The target was the bacterial small ribosomal subunit protein uS17, an RNA-binding component of the 30S subunit. Its site was a surface of strands and loops, with aliphatic side chains at the center and charged ones around the rim. The binder was a nanobody of 121 residues.

Target sequence: MADKLITRTGVVISDSMDKTIGVVVERMVTHALYKKRVKKSRKYLVHDEHEQAKIGDVVEFIDCQPISKKIHWRLIRVIEQGKQSEVQK

Starting nanobody: QVQLVESGGGSVQAGGSLRLSCAASGYTDSIVLIAWFRQAPGKGDERVAVILLDYGITNYADSVKGRFTISQDNAKNTVYLQMNSLKPEDTALYYCASASLDGHVIEYTNWGQGTQVTVSS

All structures and outcomes were computed by structure prediction, and none was measured. Residues are numbered sequentially along each chain, without an antibody numbering scheme.

In the starting model, the nanobody's three binding loops, CDR1, CDR2 and CDR3, gathered around the target's Val11, Ile13, Val24 and Val58 and reached toward Glu26 and Lys39. Its framework met the target at Gly56, Asp57 and the stretch from Gln81 to Lys83.

The first variant, Y55I in CDR2, was predicted to bind far more loosely than the starting design. The binder's Tyr55 had rested against the target's Val24, and with isoleucine no reliable binding arrangement emerged. Isoleucine is hydrophobic but shorter, so the reach or flat face of the ring may have been needed.

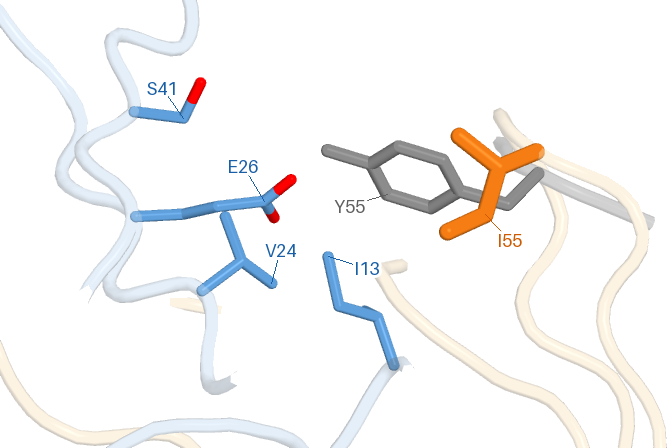
Y55I near the target's Ile13, Val24, Glu26 and Ser41, with the old side chain gray, the new one orange and target residues blue. Only one of the repeated predictions is pictured each time, with dashes for its possible hydrogen bonds; the description keeps to bonds found in a majority of the models.

The L101A variant, in CDR3, probably bound much less strongly than the starting design. Leu101 had lain across the target's Glu26, Arg27 and Met28, and the alanine variant could not be placed with confidence. Even charged residues offer hydrocarbon stems for packing, and a lone methyl group presumably covered too little of them.

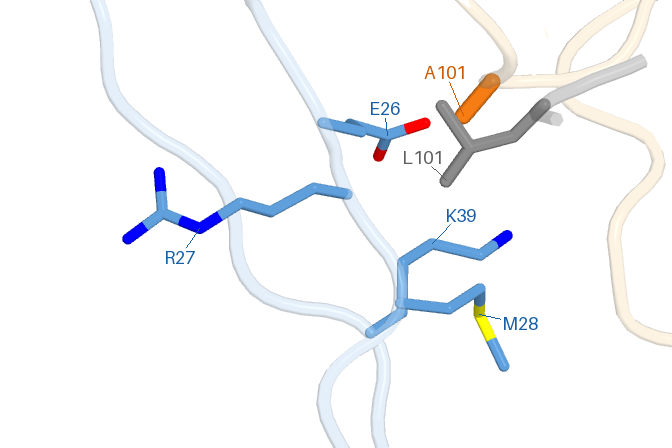
L101A, laid onto the earlier design's pose, with the target's Glu26, Arg27, Met28 and Lys39.

With D29E in CDR1 and I106L in CDR3 together, predicted affinity rose, and this variant became the best design so far. The binder's Glu29 kept the backbone hydrogen bond to the target's Lys39 and, being one carbon longer, also touched Met28. Leu106 kept its backbone bond to the target's Thr9 and its packing on Gly10 and Val58, but left Val11. This comparison alone could not apportion the credit.

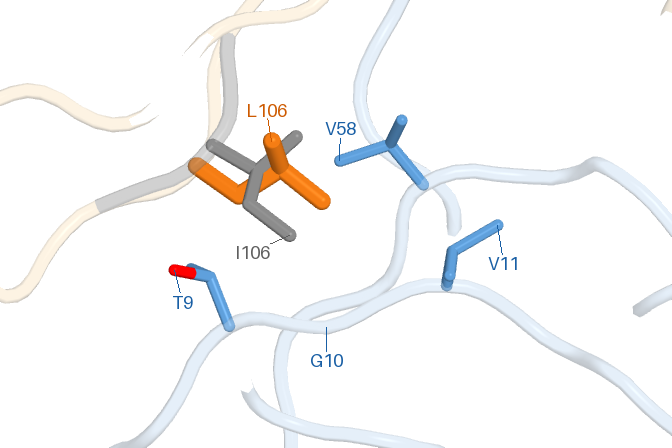
I106L beside the target's Thr9, Gly10, Val11 and Val58.

Added to that design, L52I in CDR2 made the modelled binder stickier and was also carried forward. Both isomers packed against the target's Val11 and Ile13, so branching nearer the backbone may simply have fitted better. Elsewhere, the binder's Arg47 gained packing on Gln81 and its Tyr55 on Lys43, suggesting a small resettling of the interface.

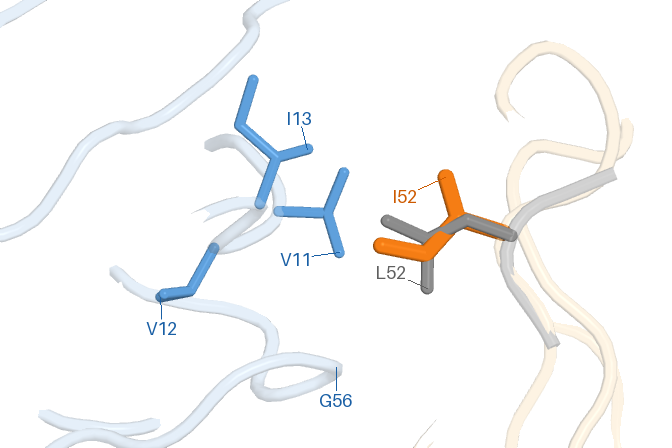
L52I beside the target's Val11, Val12, Ile13 and Gly56.

Against the best design so far, now carrying D29E, I106L and L52I, V50A likely lost heavily on binding. Val50 of CDR2 had sat on the target's Gly56, and alanine gave no dependable model of the complex. Glycine has no side chain to offer, so the binder probably had to supply the bulk that closed this gap.

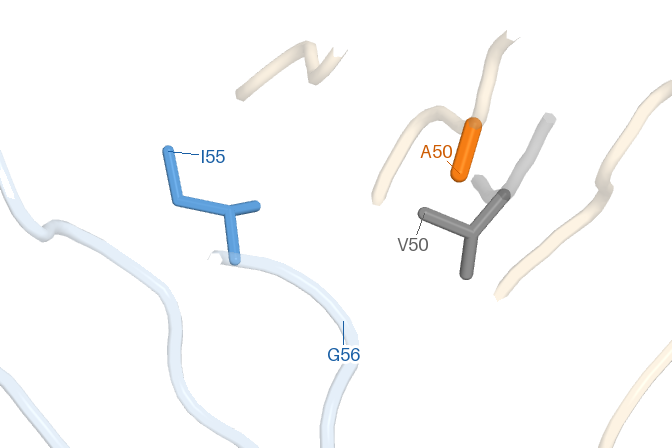
V50A opposite the target's Ile55 and Gly56.

The I57S variant, in CDR2, was expected to bind less avidly than the best design so far. Serine still touched the target's Ile13, as isoleucine had, and added a hydrogen bond to its backbone. However, the binder's Asp45 and Arg47 each lost a hydrogen bond, and its Phe37 left Gln81. The new polar contact apparently did not make up for these losses and the smaller hydrophobic surface.

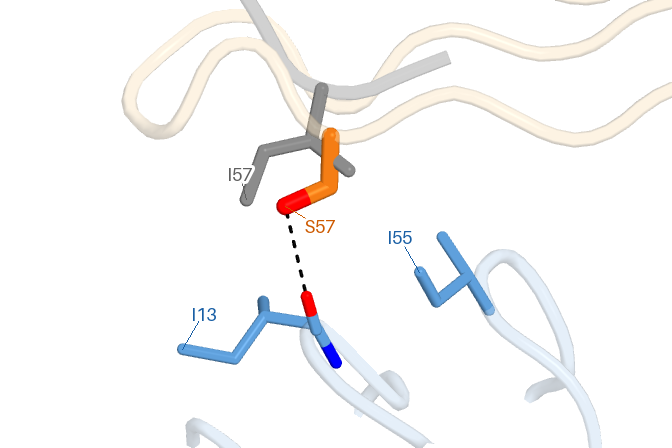
I57S near the target's Ile13 and Ile55.

For L33Y in CDR1, the prediction was a much looser complex. Tyrosine retained leucine's contact with the target's Val11 and extended to Val58, but the neighboring binder residue Val32 lost its hold on Val11 and Glu26. The larger ring may have gained its contact by displacing residues that already fitted well.

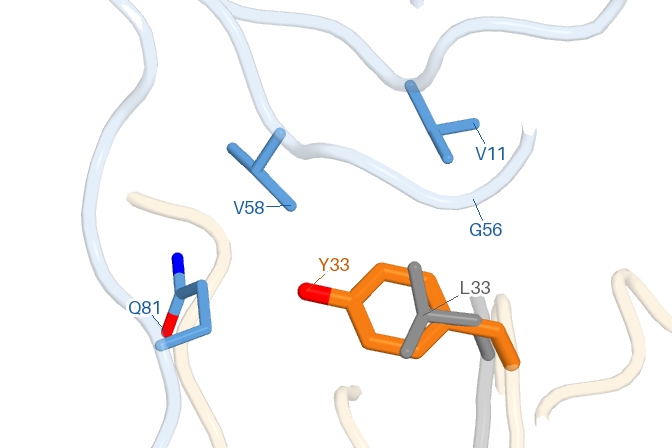
L33Y among the target's Val11, Gly56, Val58 and Gln81.

The N59V variant, in CDR2, probably bound far less strongly. Asn59 had both packed on the target's Ile55 and hydrogen-bonded to its backbone, whereas valine yielded no convincing placement. Valine's side chain cannot form hydrogen bonds, which suggested that the exposed backbone of this target loop needed a polar partner.

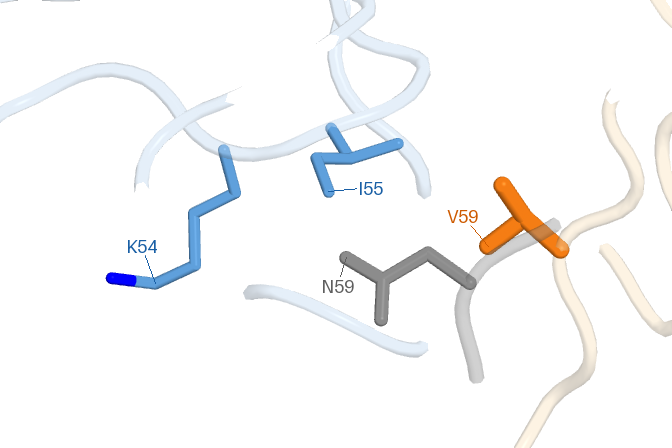
N59V beside the target's Lys54 and Ile55.

When the binder was modified through L106F, its computed affinity fell sharply. Phenylalanine kept leucine's packing on the target's Thr9, Gly10 and Val58 and added Val11 and Glu26, yet the backbone hydrogen bond to Thr9 disappeared. The binder's Tyr55 and Tyr95 also lost hydrogen bonds. Accommodating the ring seemed to have pushed the CDR3 backbone away from the target strand.

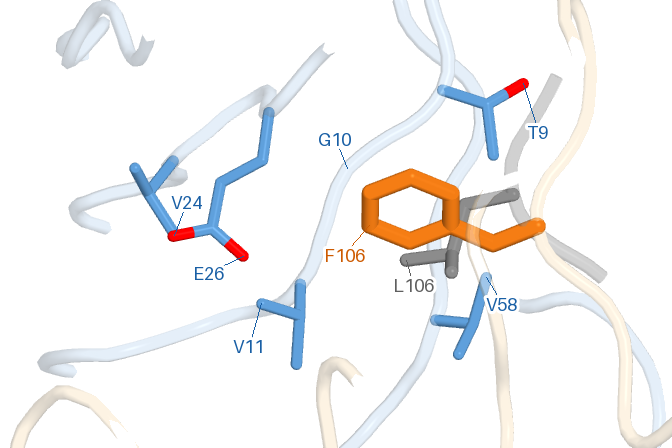
L106F with the target's Thr9, Gly10, Val11, Val24, Glu26 and Val58.

Together, D54R and I57S in CDR2 left the modelled binder much less sticky. Asp54 had formed a salt bridge with the target's Lys39 while lying close to the like-charged Glu26, but arginine found no steady partner. Ser57 again bonded to the backbone of Ile13. Since I57S alone had cost less, arginine probably added to the damage, perhaps through its bulk or repulsion from Lys39.

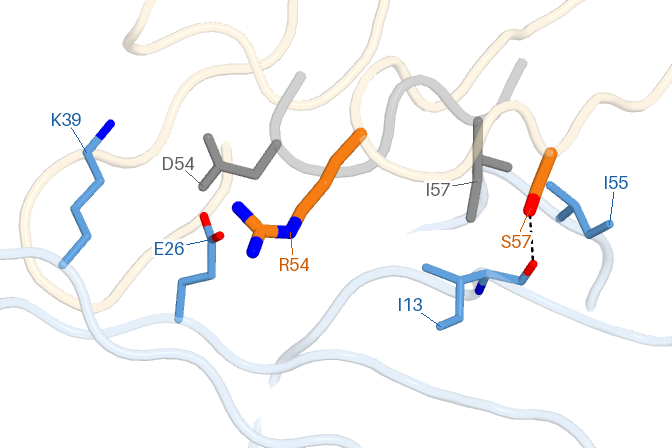
D54R and I57S with the target's Ile13, Glu26, Lys39 and Ile55.

Against the best design so far, the reversion L106I likely lost on binding. Isoleucine preserved the backbone bond to the target's Thr9 and all of leucine's packing, and even regained Val11, so the contacts did not explain the decline. The comparison did isolate a preference for leucine, suggesting that I106L had contributed to the earlier paired gain.

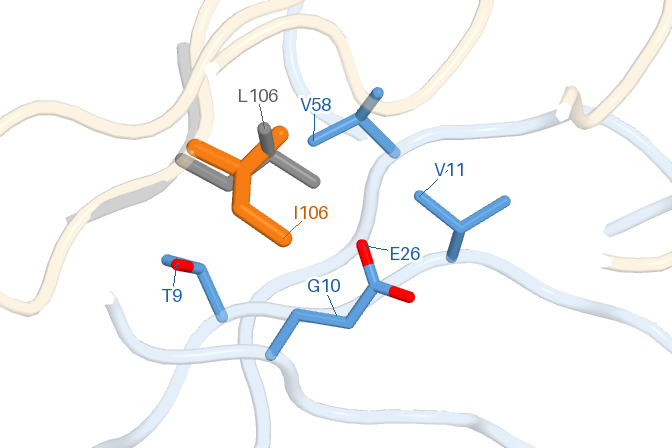
L106I with the target's Thr9, Gly10, Val11, Glu26 and Val58.

The variant combining I57W in CDR2 with V105H in CDR3 was predicted to bind far less avidly. The binder's Ile57 had packed on the target's Ile13, while Val105 had only grazed Thr9. With two larger rings in their place, no trustworthy complex was obtained. Crowding was plausible, but neither replacement could be blamed individually.

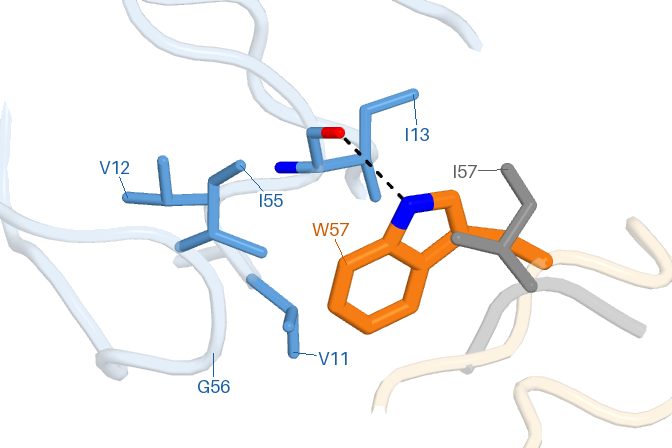
I57W near the target's Val11, Val12, Ile13, Ile55 and Gly56.

For I52S, the computed outcome was much looser binding. The binder's Ile52 had spanned the target's Val11 and Ile13, and with serine the position of the nanobody became uncertain. A small hydroxyl-bearing side chain would be expected to leave these hydrophobic groups poorly covered.

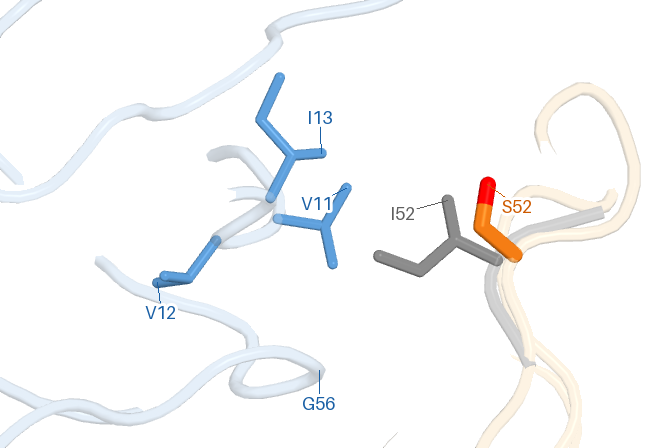
I52S, laid onto the earlier design's pose, with the target's Val11, Val12, Ile13 and Gly56.

The I52W variant probably bound far less strongly as well. Tryptophan offered ample hydrophobic surface for the target's Val11 and Ile13, but it too gave no reliable arrangement. Taken with serine, leucine and isoleucine, it pointed to a space that suited a medium-sized aliphatic group and had little room for a rigid double ring.

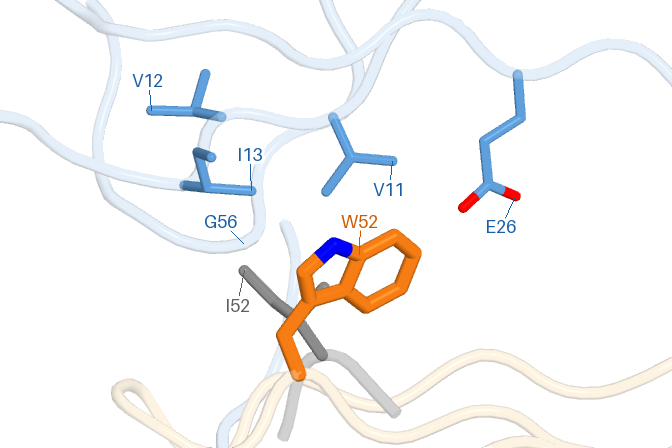
I52W with the target's Val11, Val12, Ile13, Glu26 and Gly56.

With D54S, predicted affinity held about steady, and the best design so far was retained. The binder gave up its salt bridge to the target's Lys39, but also shed the like-charge pairing with Glu26, to which serine now made a hydrogen bond. These effects may have roughly cancelled, as can happen when a charge sits between neighbors of opposite sign.

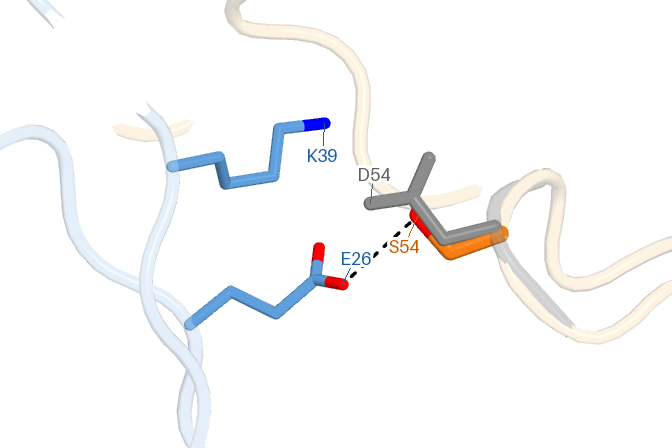
D54S near the target's Glu26 and Lys39.

The L106P replacement rendered the modelled binder far less sticky. Proline still touched the target's Thr9, but lost the backbone hydrogen bond to it and the packing on Gly10 and Val58. Proline has no amide hydrogen to donate and restricts the backbone, so it probably disrupted both the pairing and the shape of CDR3.

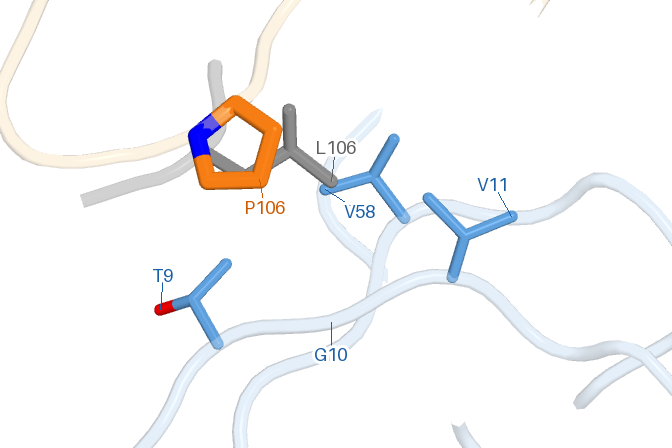
L106P with the target's Thr9, Gly10, Val11 and Val58.

Against the best design so far, the pair D54E and I57R likely lost by a wide margin. No dependable complex remained to show what became of Asp54's salt bridge to the target's Lys39 or Ile57's packing on Ile13. Glutamate might have brought its charge nearer Glu26, and arginine might have suited a hydrophobic partner poorly, but the two effects were not separated.

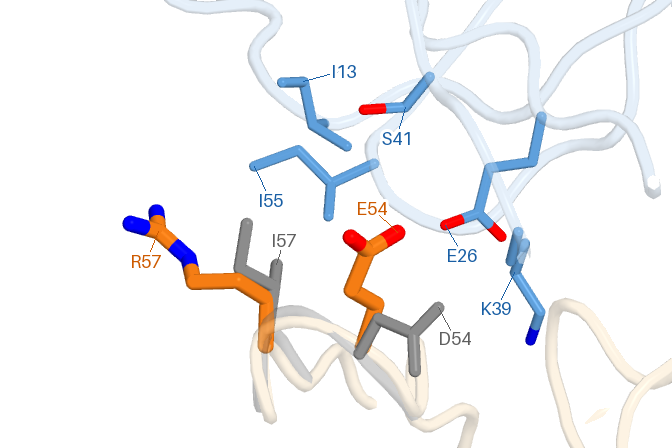
D54E and I57R, laid onto the earlier design's pose, with the target's Ile13, Glu26, Lys39, Ser41 and Ile55.

The I31L variant, in CDR1, was expected to bind about as well as the best design so far, and it was not carried forward. Both residues hydrogen-bonded to the target's Lys39 through their own backbone, an interaction that need not depend on side-chain branching. Contacts lost by the binder's Phe37 and Tyr95 had no evident cost.

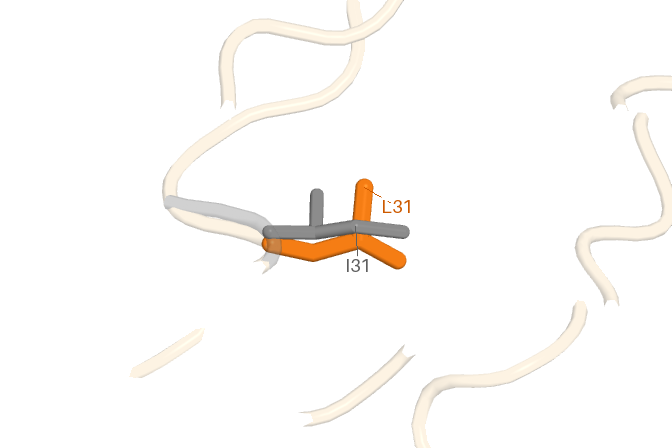
I31L, with no target residue close enough to be drawn.

The best design overall carried D29E, L52I and I106L. It was predicted to bind far better than the starting nanobody, although confidence in its modelled interface was only moderate.

Final nanobody: QVQLVESGGGSVQAGGSLRLSCAASGYTESIVLIAWFRQAPGKGDERVAVIILDYGITNYADSVKGRFTISQDNAKNTVYLQMNSLKPEDTALYYCASASLDGHVLEYTNWGQGTQVTVSS

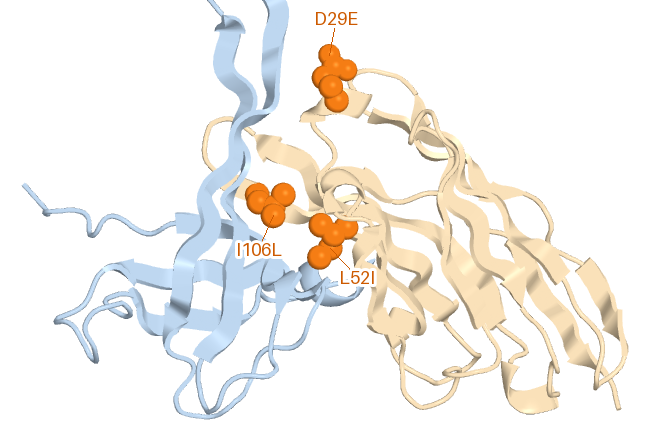
The final complex, with the target pale blue, the binder pale orange and the side chains that differ from the start as orange spheres.

On this target, the predictions favored closely fitted, medium-sized aliphatic side chains at the center. These were the binder's Ile52 across the target's Val11 and Ile13, Leu33 on Val11, Ile57 on Ile13 and Val50 over Gly56. Leucine was preferred at binder position 106, where it packed on Gly10 and Val58 while keeping the backbone bond to Thr9.

Toward the rim, the predictions favored the aromatic Tyr55 against the target's Val24, the bulk of Leu101 across Glu26 to Met28, and the polar Asn59 at the backbone of Ile55. Binder position 54 accepted aspartate or serine, and position 31 accepted isoleucine or leucine. Glu29 belonged to the best design but was never tested alone. The framework contacts of Phe37, Asp45, Arg47, Tyr95 and Trp111 were likewise present but unprobed.

The predictions disfavored aromatic rings at binder positions 33, 52 and 106, small side chains at 50, 52, 57 and 101, and proline at 106. Variants with long charged side chains at 54 or 57 also fared poorly, though only in combination with another replacement. Added contacts were no guarantee of gain, and the models favored side chains that filled the available space while preserving the surrounding packing and hydrogen bonds.